The binder covers a largely hydrophobic surface of the bacterial flagellar assembly factor FliW, where an aromatic loop, neighboring strands and helical patches lie among charged residues. The structures and binding effects described here all come from computation, and none has been measured.

FliW sequence: MWHQTCRKEPSTEVERRMKIRTRQFGEIEFDEDKVIHFPKGIIGFEDCRRFLVVHDEDYEPFRWLIAVDRQEIGFPVLNPFLAVEDYAQELPNSLVERLFAADELMDLFCVVTLKGEGGRVTINLKSPIVIDYQQKQGEQMVLPSESLPISHPIS

Starting minibinder, 87 residues: MEEEEELSEDEILKETAKILKKRTLKILARFVKEGGPESMLPFFKGKTEKEIEKILEEVFELMKKRGDPVDPEKREKFVERFLSLMR

Predicted structure:
């Protein structure tokens, strides 16, 4: 839950409300300005270009990316710093500077697989997702290190 | 391999969240002791002040249990400084 994304002026009647039915959370209603645009989509879902970041306190620290236009598509994501302490070393310096700047409204996520390799919960450290909430844009990048795993265990 | 432990997705998520919470508190405790509040920023993006205060209280309690208590005045100053950075 983000405090800066929850408020609009109460006296304003102009709302662009959207509804989707999700597998994880049932029906969700949200303002259109919460939609994050992914111009290149996400690996495996390149034709899904509009996503919603969903938070449920019961599942903290996980978040979900939900495809607005294909409501059956949704997957858990996690801040990779929670899985790998020194993950910042794998990122471009300019991205690190933004992530550690208090005035940047952004998140870094990696896709989580609940029944991954060896039956374990895994996280894709090779291809993180950057979300810029001010610009309403997201991008999945592929990091250059050959040693970064796609299925790093976290359970 | 024939374990009856077919956990639901909900159970898997909640079990994994417990593991991640313990790891996160240990990392944050080290930043309180050795680093500085700036090192903690990526861990708290998108959280409310109330959520941040609750997490920091848990960090200080962990530090106390491990023999590194932070006296109340220093805890209060650390929290105030960190919340100021987040604004």
């Amino acid at each position: 839950m983000w405090h800066q994304t929850c408020r609009k002026e109460p006296s304003t009647e102009v709302e662009r409300r959207m509804k989707i039915r999700t597998r994880q959370f049932g029906e969700i209603e949200f303002d259109e300005d919460k939609v994050i645009h992914f111009p290149k989509g996400i690996i495996g879902f390149e034709d899904c270009r509009r996503f919603l970041v969903v938070h449920d306190e019961d599942y903290e620290p996980f978040r979900w990316l939900i495809a607005v236009d294909r409501q059956e598509i949704g997957f858990p994501v996690l801040n990779p710093f929670l899985a790998v302490e020194d993950y910042a070393q794998e990122l471009p310096n300019s991205l690190v500077e933004r992530l550690f700047a208090a005035d940047e409204l952004m998140d870094l996520f990696c896709v989580v697989t609940l029944k991954g390799e060896g039956g374990r919960v895994t996280i894709n450290l090779k291809s993180p997702i950057v979300i810029d909430y001010q610009q309403k844009q997201g991008e999945q990048m592929v990091l250059p290190s050959e040693s970064l795993p796609i299925s790093h265990p976290i359970s | 391999m024939e374990e009856e432990e077919e956990l639901s997705e909900d159970e898997i998520l909640k079990e994994t969240a417990k593991i991640l919470k313990k790891r996160t508190l240990k990392i944050l405790a080290r930043f309180v002791k050795e680093g500085g509040p700036e090192s903690m920023l990526p861990f708290f993006k998108g959280k409310t002040e109330k959520e941040i205060e609750k997490i920091l209280e848990e960090v200080f309690e962990l530090m106390k249990k491990r023999g590194d208590p932070v006296d109340p005045e220093k805890r209060e100053k650390f929290v105030e400084r960190f919340l100021s950075l987040m604004r």

The binder's first helix runs across FliW Leu114, Tyr59, Phe62 and Leu82, while its second helix and the following loop meet FliW Phe81, Leu99 and Phe100. Each design applies swaps to the parent, meaning the best design so far.

## Design 1: positions 17, 43 and 51

Swapping alanine 17 to leucine, phenylalanine 43 to leucine and glutamate 51 to methionine is predicted to be severely damaging. No reliable bound arrangement emerges, so the cause is uncertain. In the parent, Ala17 sits against FliW Phe62, where leucine may not fit, and Phe43 lays a ring against FliW Phe81 and Leu82.

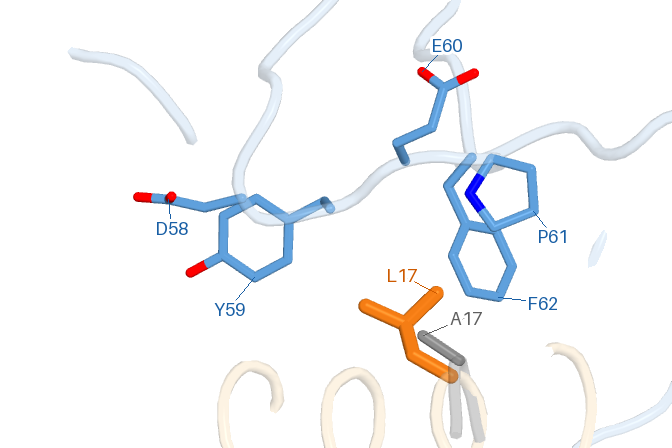
Alanine 17 to leucine near FliW Tyr59 and Phe62, with the old side chain gray, the new one orange and target residues blue. Only one of the repeated predictions is pictured each time, with dashes for its possible hydrogen bonds; a bond that most other predictions lack is treated as absent in the text.

## Design 2: positions 6, 10, 41 and 42

Glutamate 6 to glutamine, aspartate 10 to isoleucine, leucine 41 to isoleucine and proline 42 to glycine are together expected to hurt. Position 6 loses its salt bridge to FliW Lys115, and position 10 its hydrogen bond to Tyr59. Glycine only grazes the target, where proline rested on Phe81 and Phe100 and made a backbone hydrogen bond to Asn79. Any of these losses could contribute.

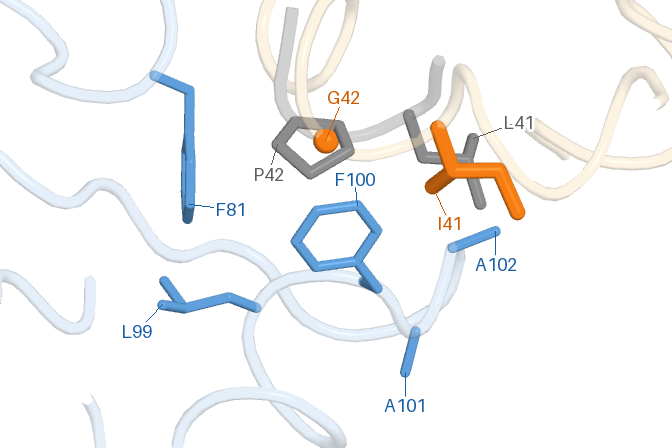
Proline 42 to glycine and leucine 41 to isoleucine, beside FliW Phe81, Phe100 and Ala102.

## Design 3: positions 19 and 48

Isoleucine 19 to valine with threonine 48 to aspartate is predicted to be tolerated, without gain, so the parent stays. Valine no longer reaches FliW Ser155, and aspartate gives up a faint contact with His3. Both contacts appear dispensable.

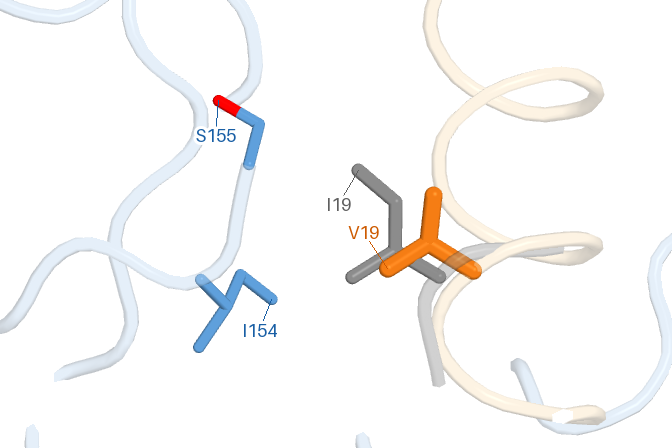
Isoleucine 19 to valine, next to FliW Ile154 and Ser155.

## Design 4: positions 13 and 42

Changing leucine 13 to methionine and proline 42 to isoleucine is computed to be neutral, and neither swap is kept. Methionine occupies the same hydrophobic pocket, lined by FliW Tyr59, Phe62, Trp64 and Leu114. Isoleucine adds contact with FliW Leu99 while the backbone hydrogen bond to Asn79 disappears, possibly an even trade.

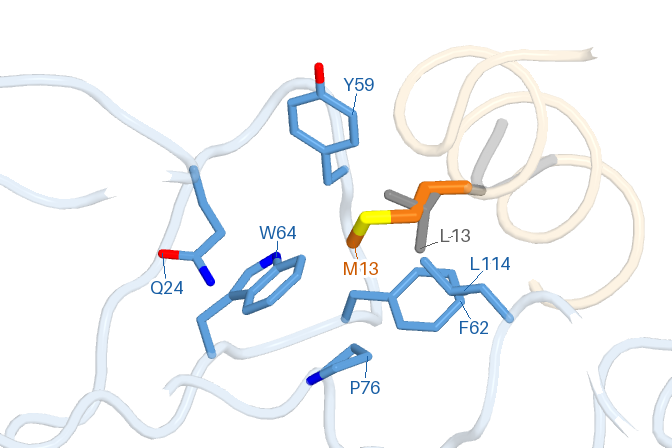
Leucine 13 to methionine among FliW Tyr59, Phe62, Trp64 and Leu114.

## Design 5: positions 20 and 41

Leucine 20 to threonine with leucine 41 to isoleucine is predicted to improve binding greatly, and this becomes the parent. Threonine stays against FliW Pro61 and Leu78 but leaves Phe62, while isoleucine touches Phe100 as well as Ala102. Elsewhere, binder Leu13, Lys45 and Met86 reach FliW Pro76, Met106 and Ala102, respectively. A smaller residue at 20 may let the binder settle closer, although the two swaps cannot be separated.

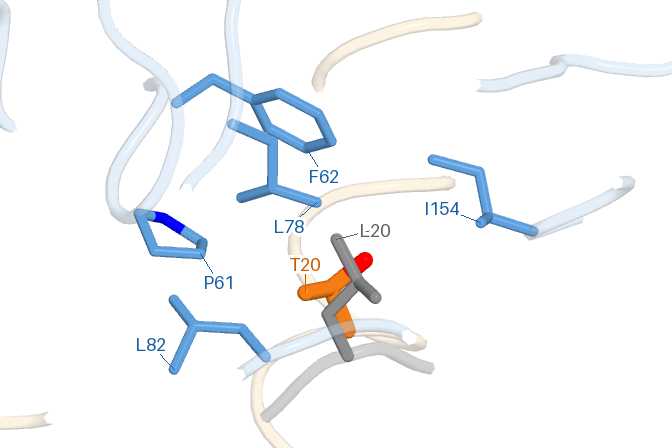
Leucine 20 to threonine, facing FliW Pro61, Phe62 and Leu78.

## Design 6: positions 21, 24, 42 and 43

Lysine 21 to tyrosine, threonine 24 to leucine, proline 42 to isoleucine and phenylalanine 43 to tyrosine are jointly expected to help, and all carry forward. Tyr21 meets FliW Glu60 and Pro61, where lysine had no lasting partner, and Leu24 stays on FliW Leu82. Ile42 adds the target's Leu99, and Tyr43 hydrogen-bonds to the backbone of its Phe81. Broader coverage plausibly outweighs losses elsewhere, including binder Glu6's salt bridge.

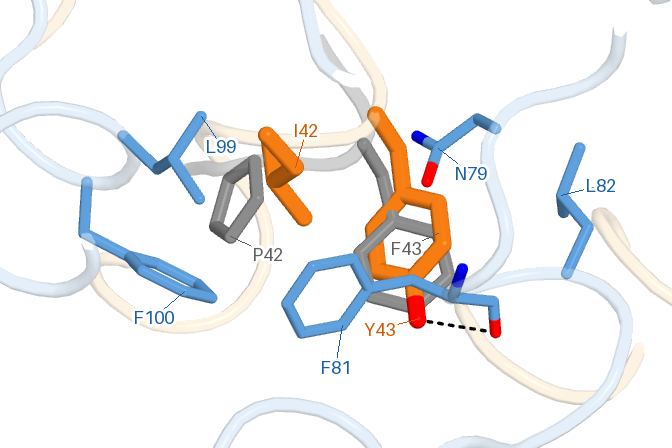
Proline 42 to isoleucine and phenylalanine 43 to tyrosine, with FliW Phe81, Leu82, Leu99 and Phe100.

## Design 7: positions 38, 39 and 45

The combination of glutamate 38 to tryptophan, serine 39 to isoleucine and lysine 45 to valine is computed to be strongly unfavorable. Lys45 hydrogen-bonds to the backbone of FliW Leu99, Ala101 and Glu104, which a valine side chain cannot do. Val45 instead meets FliW Leu105 and Tyr133, Ile39 gains FliW Phe81 and Phe100, and Trp38 hardly engages. The new hydrophobic contacts seem a poor substitute for the lysine's bonds.

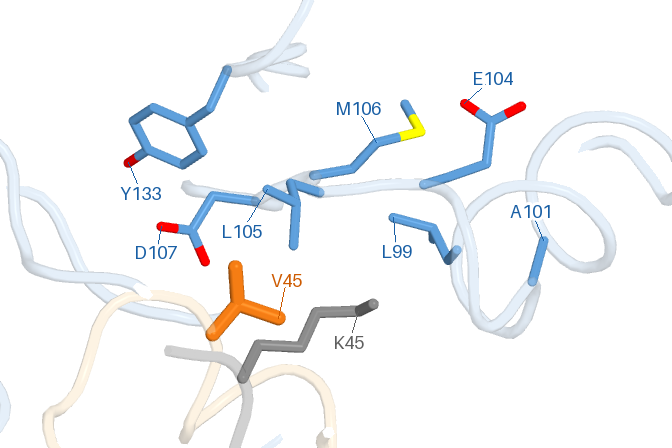
Lysine 45 to valine near FliW Leu99, Ala101, Glu104, Leu105 and Tyr133.

## Design 8: positions 13 and 21

Leucine 13 to arginine with tyrosine 21 to asparagine is predicted to impair binding severely. The binder cannot be placed with confidence, leaving only the parent's contacts as a guide. Arginine would bring charge into the hydrophobic pocket around FliW Trp64, a likely cost, and asparagine would remove the ring lying against FliW Glu60 and Pro61.

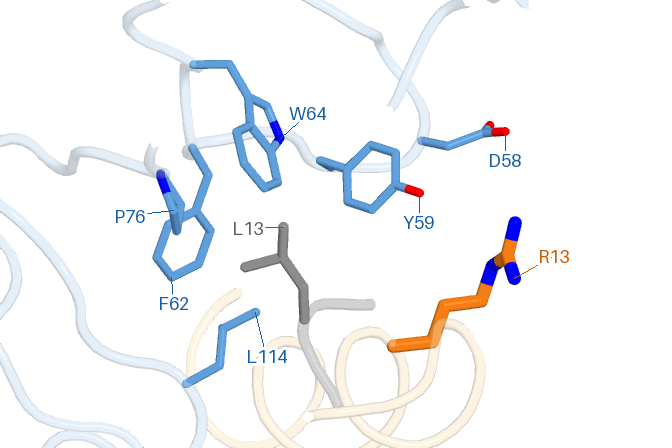
Leucine 13 to arginine, overlaid on the parent's pose among FliW Tyr59, Phe62, Trp64 and Leu114.

## Design 9: positions 19 and 42

Swapping isoleucine 19 to valine and isoleucine 42 to phenylalanine is expected to make little difference, and the parent stands. Neither residue at 19 holds the target steadily. Phe42 retains FliW Phe81, Leu99 and Phe100 and extends to Asp107 and Leu108, but touches Asn79 without the backbone hydrogen bond. This site apparently has room for a ring without rewarding it.

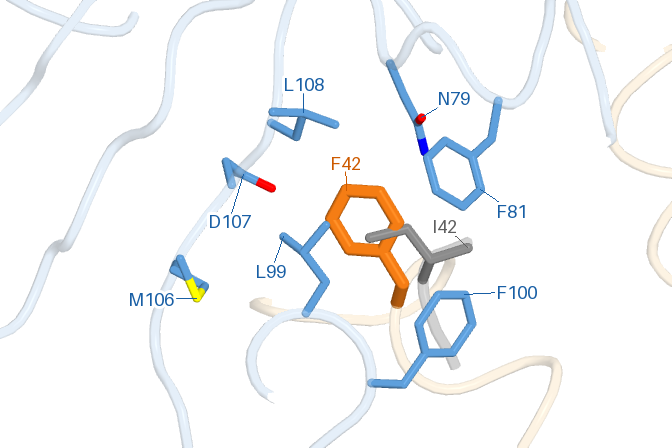
Isoleucine 42 to phenylalanine, surrounded by FliW Phe81, Leu99, Phe100 and Leu108.

## Design 10: positions 41 and 43

Isoleucine 41 to tyrosine plus tyrosine 43 to methionine is predicted to be highly damaging. Tyr41 keeps FliW Phe100 but loses Ala102. Met43 still lies against FliW Phe81 and Leu82, without the hydrogen bond. Tyrosine may be too bulky at 41, or flexible methionine may replace a ring poorly at 43.

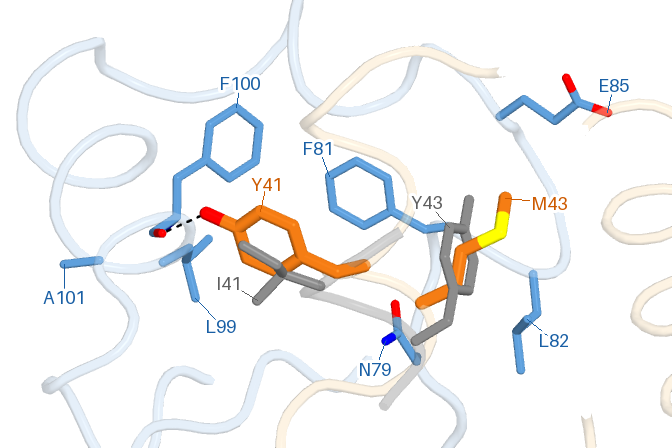
Tyrosine 43 to methionine and isoleucine 41 to tyrosine, near FliW Phe81, Leu82 and Phe100.

## Design 11: positions 20, 27 and 38

Together, threonine 20 to serine, isoleucine 27 to leucine and glutamate 38 to leucine are expected to hurt substantially. Serine, lacking threonine's methyl group, loses FliW Leu82. Binder Leu27 picks up that residue, while Leu38 remains marginal. Farther away, binder Ile41 leaves FliW Phe100 and Ala102, suggesting a shift in seating that cannot be assigned to one swap.

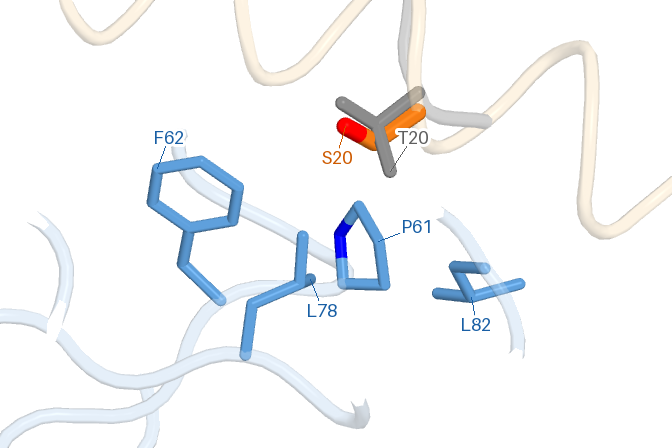
Threonine 20 to serine, opposite FliW Pro61, Leu78 and Leu82.

## Design 12: positions 12, 13 and 27

Isoleucine 12 to methionine, leucine 13 to methionine and isoleucine 27 to proline are computed to be very unfavorable as a set. Met12 moves from FliW Lys115 to Leu114 and Val121, Met13 misses FliW Trp64, and Pro27 loses FliW Glu85. Proline is the leading suspect because it interrupts helical hydrogen bonding, and because Met13 appears tolerated in design 4.

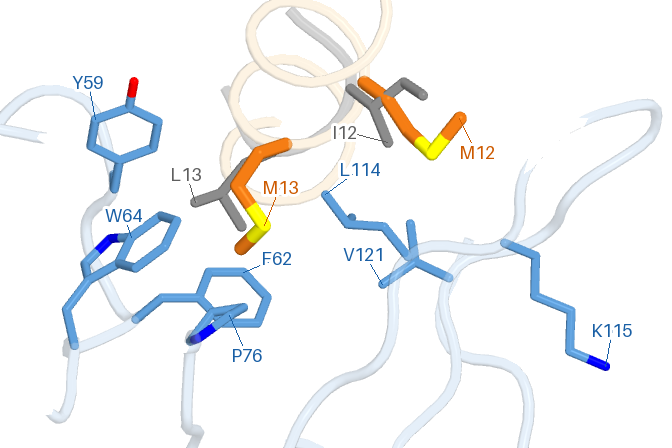
Leucine 13 and isoleucine 12, each to methionine, beside FliW Trp64, Leu114, Lys115 and Val121.

## Design 13: positions 4, 13 and 43

Changing glutamate 4 to asparagine, leucine 13 to methionine and tyrosine 43 to phenylalanine is predicted to be advantageous, giving a new parent. The contacts do not explain why. Position 4 has no steady partner, Met13 touches the same pocket residues as leucine, and Phe43 keeps FliW Phe81 and Leu82 while giving up the hydrogen bond. That bond therefore seems unnecessary.

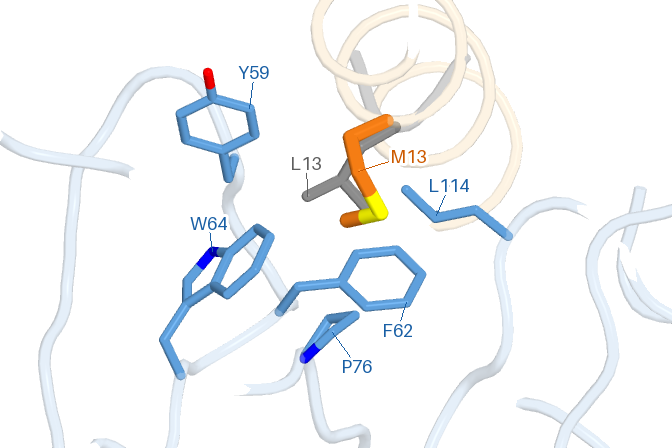
Leucine 13 to methionine, with FliW Tyr59, Phe62, Trp64, Pro76 and Leu114.

## Design 14: positions 21, 30, 41 and 42

Tyrosine 21 to histidine, arginine 30 to leucine, isoleucine 41 to serine and isoleucine 42 to methionine are predicted to impair binding sharply. Leu30 cannot keep the salt bridge to FliW Glu85, and His21 leaves FliW Glu60, only brushing Pro61. Ser41 trades nonpolar contact with FliW Phe100 for a hydrogen bond to its backbone. Met42 preserves its partners, making the other swaps likelier causes.

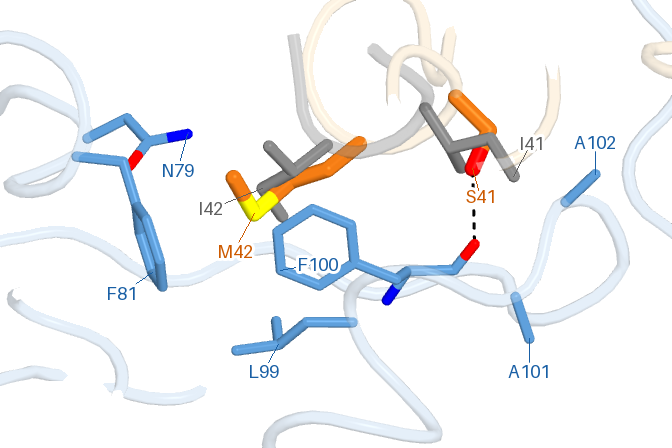
Isoleucine 42 to methionine and isoleucine 41 to serine, by FliW Phe81, Leu99, Phe100 and Ala102.

## Design 15: positions 9, 12 and 50

Glutamate 9 to aspartate, isoleucine 12 to leucine and lysine 50 to glutamate are predicted to be tolerated, but are not adopted. The acid at 9 switches its salt bridge from FliW Arg23 to Lys115. Leu12 sits more firmly against FliW Lys115 and Val121, and position 50 stays off the interface. This edge seems to accept conservative changes.

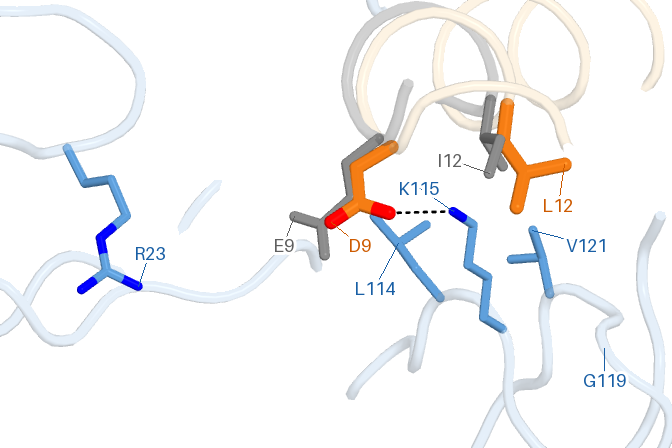
Isoleucine 12 to leucine and glutamate 9 to aspartate, near FliW Arg23, Lys115 and Val121.

## Design 16: positions 21, 24, 46 and 48

Combining tyrosine 21 to arginine, leucine 24 to tyrosine, glycine 46 to tyrosine and threonine 48 to glutamine is expected to hurt badly. Tyr24 adds FliW Pro61 and Tyr46 reaches FliW Leu105 and Tyr133, but Arg21 only skims FliW Glu60 and Gln48 leaves FliW His3. Binder Thr20 and Lys45 also lose packing against FliW Leu82 and Leu99, respectively. The added bulk may displace established contacts, or the loop may need glycine's flexibility.

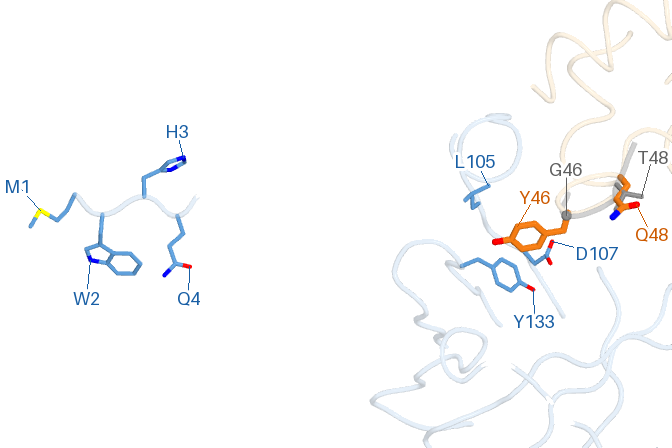
Glycine 46 to tyrosine and threonine 48 to glutamine, with FliW His3, Leu105 and Tyr133.

## Design 17: positions 9, 43 and 64

Glutamate 9 to aspartate, phenylalanine 43 to tyrosine and lysine 64 to glutamate are computed to be neutral overall, leaving the parent in place. Asp9 again pairs with FliW Lys115 instead of Arg23, and position 64 has no steady target contact. Tyr43 restores the hydrogen bond to the backbone of FliW Phe81 without evident benefit, perhaps because the hydroxyl must give up water to form it.

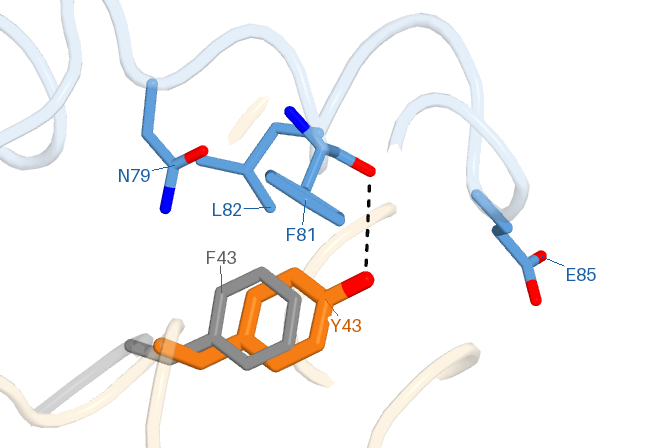
Phenylalanine 43 to tyrosine, beside FliW Phe81 and Leu82.

## The resulting binder

Design 13 is the best overall and is predicted to bind far better than the starting design. It carries Asn4, Met13, Thr20, Tyr21, Leu24, Ile41 and Ile42, with position 43 back at phenylalanine. Its modelled interface is a confident one.

Final sequence: MEENEELSEDEIMKETAKITYKRLLKILARFVKEGGPESMIIFFKGKTEKEIEKILEEVFELMKKRGDPVDPEKREKFVERFLSLMR

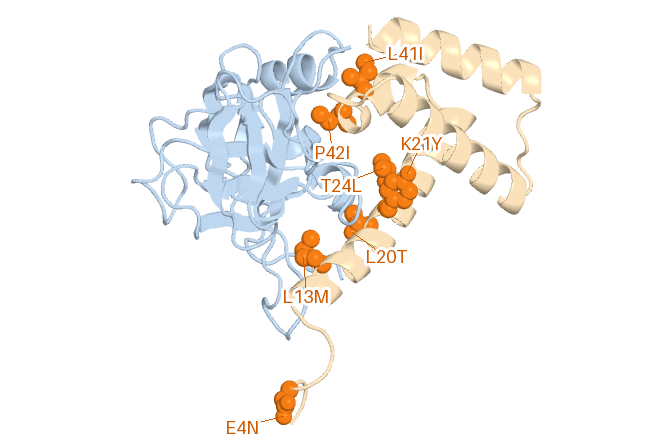
The whole final complex, with FliW pale blue, the binder pale orange and side chains that differ from the start as orange spheres.

## What FliW wants from a binder

Because the swaps come in groups, preferences at single positions are inferences. Along the first helix, the predictions favor methionine or leucine at 13, in the pocket formed by FliW Tyr59, Phe62, Trp64, Pro76 and Leu114. They favor compact residues nearby, alanine at 17 and threonine at 20, followed by tyrosine at 21 and aliphatic side chains at 24 and 27 over FliW Leu82.

On the second helix, they favor isoleucine at 41 against FliW Phe100 and Ala102, a hydrophobic residue such as isoleucine or phenylalanine at 42, and an aromatic ring at 43 against FliW Phe81 and Leu82, with the hydroxyl optional. The polar residues worth keeping are an acid at 9, Asp10 for FliW Tyr59, Arg30 for FliW Glu85, and Lys45 for the backbone of FliW Leu99, Ala101 and Glu104.

Designs are predicted to fare worse when they include charge at 13, extra bulk at 17, proline at 27, tyrosine or serine at 41, glycine at 42 or a nonaromatic residue at 43. Reaching toward FliW Leu105 and Tyr133 also goes unrewarded when it comes at the expense of the contacts made by binder Lys45.